Reshaping an antibody against an HflX domain

The target is a GTPase HflX N-terminal domain-containing protein from Actinomycetes: MVLAGKDALLVGYFSAEQKRYTVLMDELAAAVETLGARVVGRSVQRRGVSDGGVRTMDRPYSSRTLVSGGKVREIASACERTGAEAVVFLNPLTDHQREVLSETFGCSVISAVDLPA

The starting binder is an antibody Fv, numbered sequentially along each chain: VH: QVQLQESGPGLVKPSQTLSLTCTVSGYSIDIAFYWNWIRQHPGKGLEWIGYINGKGSTNYNPSLKSRVTISRDTSKNQFSLKLSSVTAADTAVYYCARRLLVRMYWGQGTLVTVSS VL: DVVMTQSPLSLPVTLGQPASISCRSSQSLLSSKDQPALEWFQQRPGQSPRLLIYGVSKRLSGVPDRFSGSGSGTDFTLKISRVEAEDVGVYYCYQRLENVGTFGQGTKLEIK

The predicted pose of the binder on its target:
Amino acid sequence: MVLAGKDALLVGYFSAEQKRYTVLMDELAAAVETLGARVVGRSVQRRGVSDGGVRTMDRPYSSRTLVSGGKVREIASACERTGAEAVVFLNPLTDHQREVLSETFGCSVISAVDLPA
Amino acid sequence: QVQLQESGPGLVKPSQTLSLTCTVSGYSIDIAFYWNWIRQHPGKGLEWIGYINGKGSTNYNPSLKSRVTISRDTSKNQFSLKLSSVTAADTAVYYCARRLLVRMYWGQGTLVTVSS
Amino acid sequence: DVVMTQSPLSLPVTLGQPASISCRSSQSLLSSKDQPALEWFQQRPGQSPRLLIYGVSKRLSGVPDRFSGSGSGTDFTLKISRVEAEDVGVYYCYQRLENVGTFGQGTKLEIK
């Protein structure tokens, strides 16, 4: 994991019931900055009740990308605009999700679980 | 915000297994953080025991590795420590702690005494 | 295994005077500049420990500027430029290479 000197875009995916998502994103930003990266943007997706009721709020929008296809396109566009060299997810990612997202964004994709303990 | 609460028996007999649970409130434990156990011996220093992370991967202090298991129960939002074959040397205050680099939150700690 | 050795283990200090705590590691803690390998914790009486210094020399928000960390390789120092009554407690150095944590023995700072 090499973040020093890189511009990083942060992503978080949350249940609508997680009211403190901003605090969690601030903690991710602090961690990434501690490692020598610059945070150039943040993107949050919250799964609301209207997307299939309460029972689906804890599920990913997509097994391939975690976040919705629309959010993937939004993040990719933000990467182009900011020149982000890494995208750091708060959430754990499967190896498949990381591969798909990295290919789509054209830069490194990592999860906070991959940061040093 | 985040609250961590240790629970378990305060007295354990030698050769038995010490078992502690940390109940986490405020956030889900399957978020990408490091969920740690750390202990403090009476009149002595701190000792890191190990962690379990948001993917369920563990890492342990090499000096304790043969006796330690850290696990989690995401449905109860808990993570747990089992330390086997305890002796009086395992008497300590046991803390659970959440860490992501510079952001660290500690439980209150619970004393576990190993005595006949 | 990395062993962290602190000196002194007991440090009585007169209020307003400087204090210095040494920490030595059995292996070099040199890492890439994006990994903080050496840290200092403070534990006040009756409290849980708290992180003061990370990355050898970087203070956490809210830590007074009278605290400073320095060092490289195997030798590290925590300094308090002018000790105050609230600084009483035990100070630990801590290393985290390879995601394995090791504390020093602790240095008990007391007001004489």

The target's site includes a helical face carrying L24, E27, A31, T34 and L35, loops around Q18 and L90, and the tail from A112 to A117. All structures and outcomes here come from prediction, so real binding may differ.

Problem: Round 1 tries heavy-chain F33Y+Y51S with light-chain D34S. F33 rests on target L24 and Y51 on target A117, while D34 touches target L35 and hydrogen-bonds to the L3 backbone. What happens when all three change?

Solution: The modelled interaction gets much weaker, and the mutations are dropped. No reliable pose emerges, so the contacts cannot reveal which change is responsible.

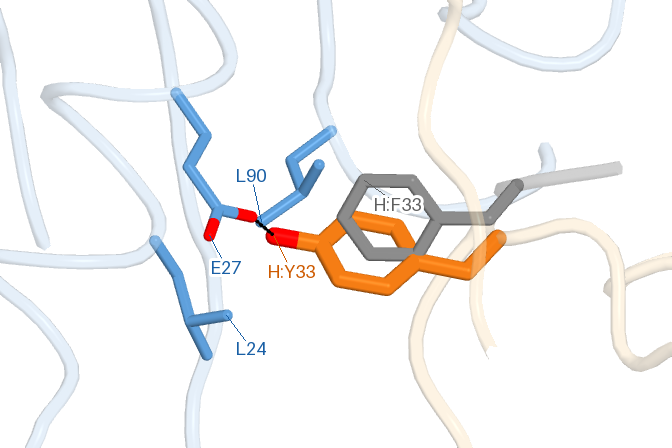
Heavy-chain F33Y near target L24, E27 and L90, with the old side chain gray, the new one orange and target residues blue. In every panel, a dashed line is a polar contact in that particular model; the text follows the consensus of the predictions, so the two can differ.

Problem: Heavy-chain R103, in CDR-H3, lies against target E27. How does R103S compare?

Solution: It is a far better predicted binder and becomes the best design so far. Serine still touches E27, and heavy-chain L100 now reaches target L28. Arginine formed no salt bridge here, so removing its bulk probably costs little and lets the loop settle against the helix.

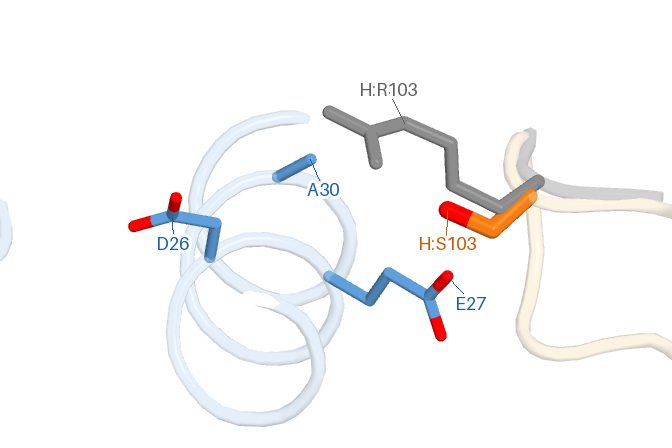
Heavy-chain R103S beside target D26, E27 and A30.

Problem: Heavy-chain Y34 hydrogen-bonds to the backbone of target V113 and L115 and packs against P116 and A117. Heavy-chain G54 grazes target P92 and V113, and light-chain Q35 grazes T34. What comes of heavy-chain Y34F+G54V with light-chain Q35H?

Solution: The score hardly moves, and the set is left behind. The pose shifts, and F34, lacking a hydroxyl, loses the hydrogen bonds. V54 meets target V113, H35 meets T34 and L35, and heavy-chain K55 pairs with target D114, so gains may offset losses.

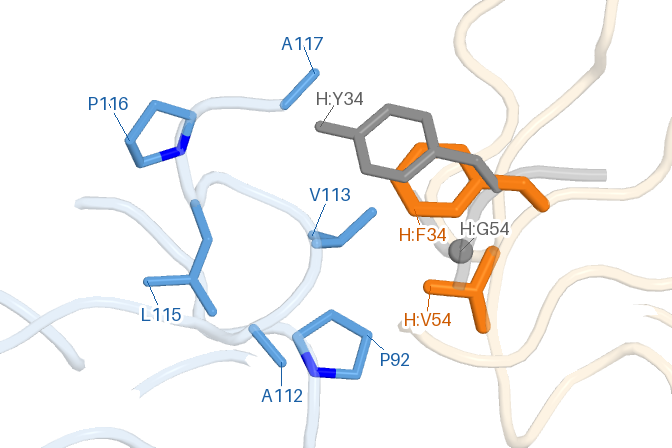
Heavy-chain Y34F+G54V with target P92, A112, V113 and L115 to A117.

Problem: Heavy-chain S103 sits against target E27. What does S103N do?

Solution: The modelled interaction gets weaker, so serine stays. Asparagine keeps the contact and even adds a hydrogen bond to the E27 backbone. Since serine also beats arginine, small size seems to matter more here than extra polar bonding.

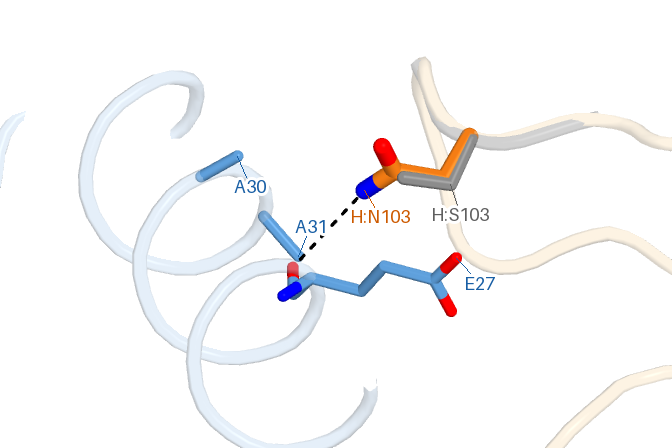
Heavy-chain S103N next to target E27, A30 and A31.

Problem: In the best design so far, light-chain D34 only brushes target P116. Does D34T make a difference?

Solution: Predicted binding is essentially unchanged, and aspartate remains. Threonine packs against P116, but that contact apparently adds little.

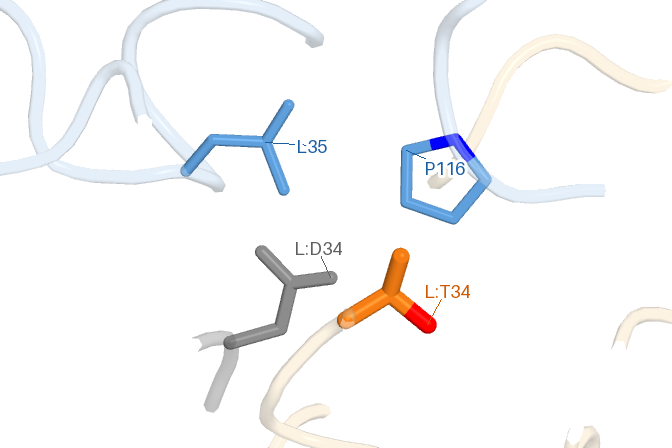
Light-chain D34T near target L35 and P116.

Problem: Heavy-chain S28, in CDR-H1, is just within reach of target Q18. How does S28E fare?

Solution: This design is superior by the score and is carried forward. Glutamate hydrogen-bonds to Q18, plausibly because its longer side chain spans the gap. Heavy-chain S103 also gains a hydrogen bond to target E27, while heavy-chain A32 trades its backbone bond with target L90 for packing, so the benefit may not be purely local.

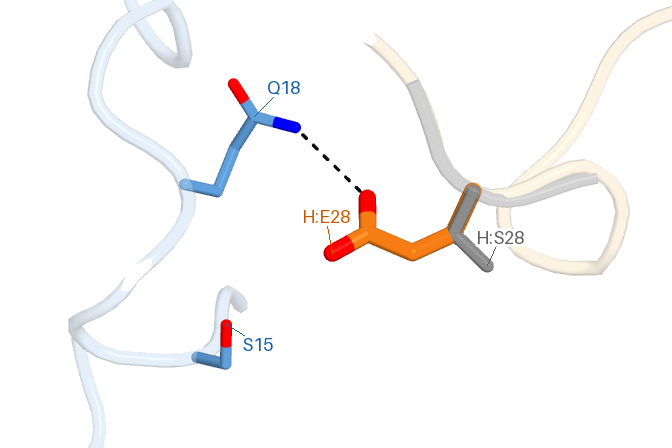
Heavy-chain S28E with target S15 and Q18.

Problem: Heavy-chain G26 bonds through its backbone to target Q18, heavy-chain I31 leans on L90, and light-chain A37 has no lasting contact. What about heavy-chain G26D+I31L with light-chain A37Y?

Solution: The modelled interaction gets stronger, and all three mutations are kept. D26 preserves the Q18 bond, L31 packs against target F14, and Y37 reaches target P116. Heavy-chain A32 regains its L90 backbone bond, while E28 leaves Q18 for L24. The new hydrophobic contacts could explain the gain, though no single mutation can be credited.

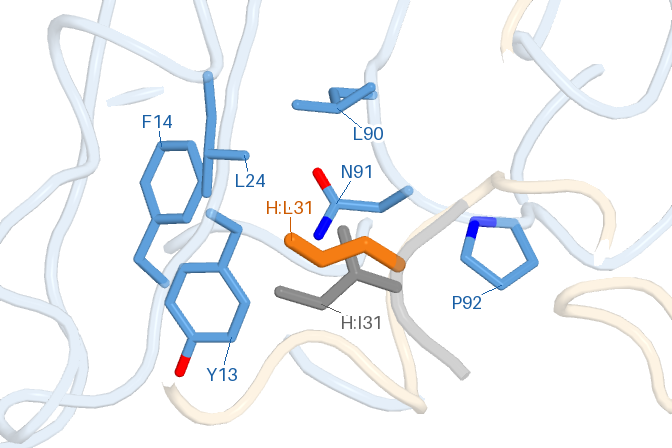
Heavy-chain I31L among target Y13, F14, L24 and L90 to P92.

Problem: Heavy-chain Y51, in CDR-H2, rests against target A117. What does Y51F tell us about its hydroxyl?

Solution: The two designs are about level by the score, and tyrosine stays. Phenylalanine makes the same contact, suggesting the hydroxyl is dispensable.

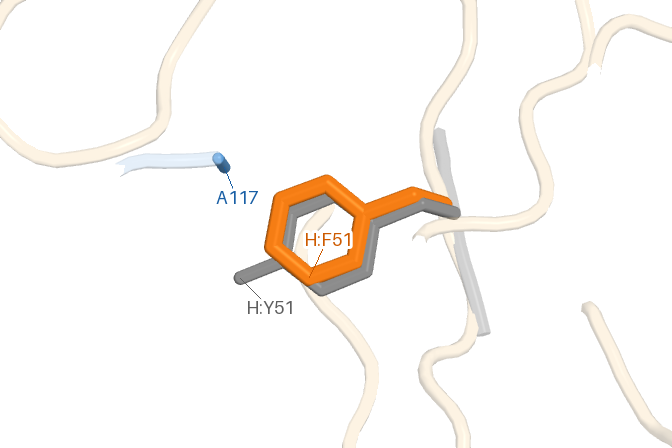
Heavy-chain Y51F beside target A117.

Problem: Heavy-chain Y27 touches target E17, heavy-chain Y34 hydrogen-bonds to the target's tail, and light-chain Y37 lies on P116. What follows from heavy-chain Y27I+Y34L with light-chain Y37R?

Solution: Predicted binding holds steady, and the set is not adopted. I27 moves to target L24, and L34 touches A117 but loses the hydrogen bonds. R37 keeps P116 and bonds to the A117 backbone, perhaps compensating.

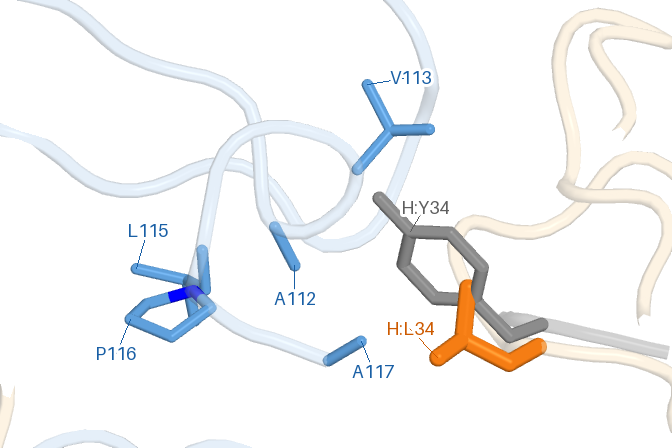
Heavy-chain Y34L with target A112, V113 and L115 to A117.

Problem: Heavy-chain A32 nestles among target L90, N91, A112 and V113, sharing a backbone hydrogen bond with L90. How does A32Y perform?

Solution: It is a much poorer predicted binder and is discarded. Tyrosine retains only the packing on L90 and A112, and neighboring heavy-chain L31 loses target F14. The ring is probably too large for this recess and displaces the loop.

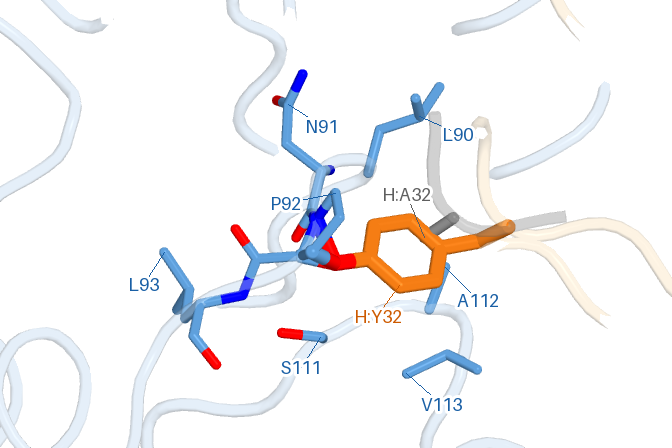
Heavy-chain A32Y amid target L90 to L93 and S111 to V113.

Problem: Light-chain D34 now has no persistent contact with the target. Does D34E change anything?

Solution: The modelled interaction stays much the same, so D34 is retained. Glutamate finds no stable partner either, which fits a position at the edge of the interface.

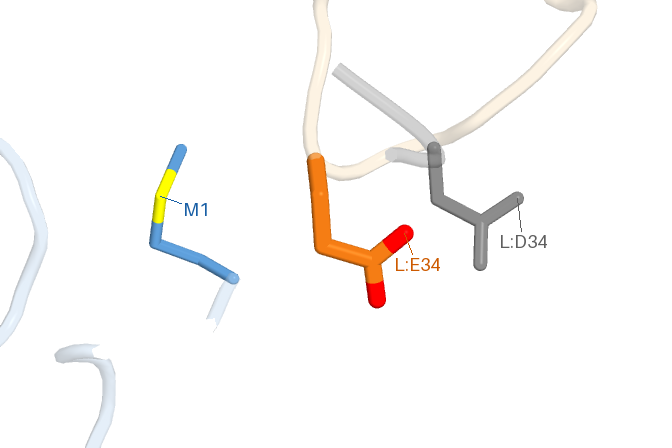
Light-chain D34E and target M1.

Problem: Heavy-chain Y27 contacts target E17, heavy-chain F33 sits against L24 and L90, and light-chain S32 has no regular partner. What is the effect of heavy-chain Y27R+F33I with light-chain S32G?

Solution: The result is far inferior by the score and is set aside. The pose moves, none of the new residues holds a contact, and heavy-chain L31 and A32 lose the F14 packing and L90 backbone bond respectively. Removing the aromatic rings may unseat CDR-H1, but the mutations' effects cannot be separated.

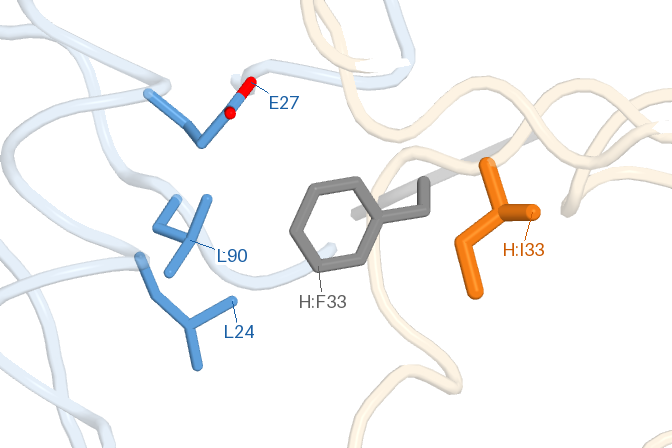
Heavy-chain F33I near target L24, E27 and L90.

Problem: Heavy-chain V102, in CDR-H3, presses against target T34. What does one more carbon do in V102L?

Solution: The modelled interaction gets far weaker, and valine stays. Leucine still touches T34, so local contacts do not explain the drop. CDR-H1 contacts rearrange, with heavy-chain A32 losing its packing on target L90, which hints that the different shape disturbs the wider fit.

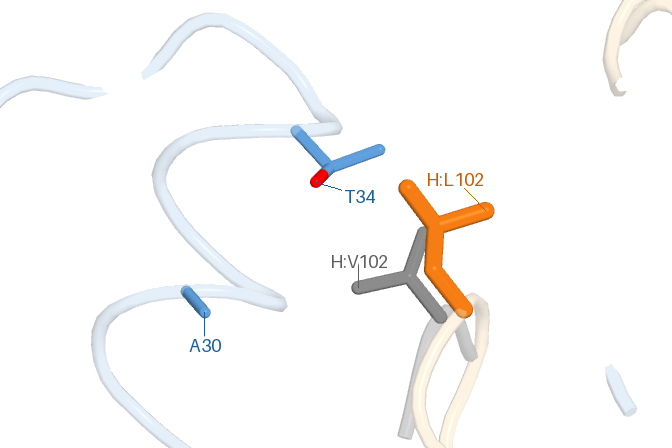
Heavy-chain V102L beside target A30 and T34.

Problem: Heavy-chain R98 forms a salt bridge with target E27, which heavy-chain Y105 lightly touches, while light-chain D34 has no firm contact. What results from heavy-chain R98N+Y105N with light-chain D34L?

Solution: This is a far poorer predicted binder and is not kept. The pose shifts and neither asparagine engages the target, although light-chain L34 finds target L35. Losing the salt bridge is a plausible cause, but it is not tested alone.

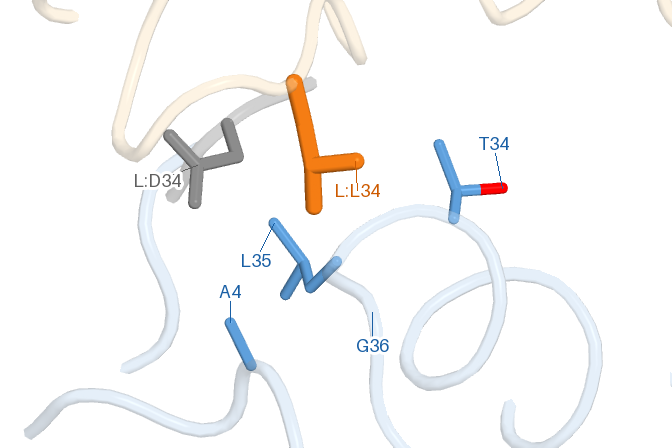
Light-chain D34L near target A4, T34, L35 and G36, with the old binder laid onto the new pose.

The best design overall comes from round 7 and carries heavy-chain G26D+S28E+I31L+R103S with light-chain A37Y. It is a far better predicted binder than the start, with a confidently modelled interface: VH: QVQLQESGPGLVKPSQTLSLTCTVSDYEIDLAFYWNWIRQHPGKGLEWIGYINGKGSTNYNPSLKSRVTISRDTSKNQFSLKLSSVTAADTAVYYCARRLLVSMYWGQGTLVTVSS VL: DVVMTQSPLSLPVTLGQPASISCRSSQSLLSSKDQPYLEWFQQRPGQSPRLLIYGVSKRLSGVPDRFSGSGSGTDFTLKISRVEAEDVGVYYCYQRLENVGTFGQGTKLEIK

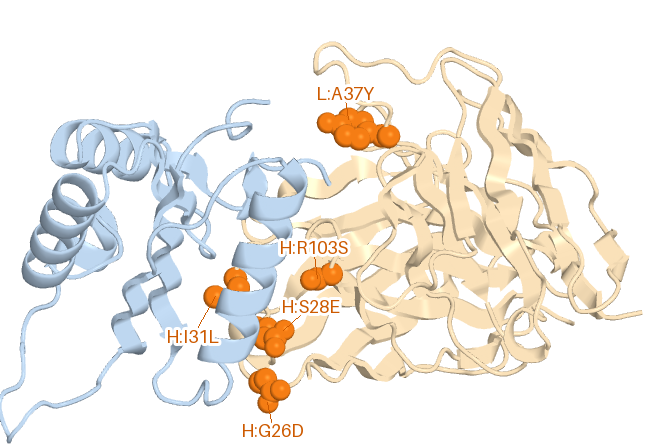
The final complex, with the target pale blue, the binder pale orange and side chains that differ from the start as orange spheres.

Along the target's helix, the predictions favor a compact CDR-H3: serine at heavy-chain 103, valine at 102, and leucines at 100 and 101 covering target L28, A31 and L35. Heavy-chain R98 supplies the positive charge opposite target E27. In CDR-H1, they favor glutamate over serine at 28 and a small alanine at 32, with L31 and F33 providing hydrophobic cover for target F14, L24 and L90.

The target's tail is held by hydrogen bonds to its backbone from heavy-chain Y34 and light-chain R96 and N99, with aromatic packing from heavy-chain 51 and light-chain 37. This region appears more forgiving, and light-chain 34 accepts threonine or glutamate with little predicted effect.

The predictions argue against larger side chains at heavy-chain 32, 102 and 103. Replacing heavy-chain F33 or R98 also looks risky, though that evidence comes only from combined mutations.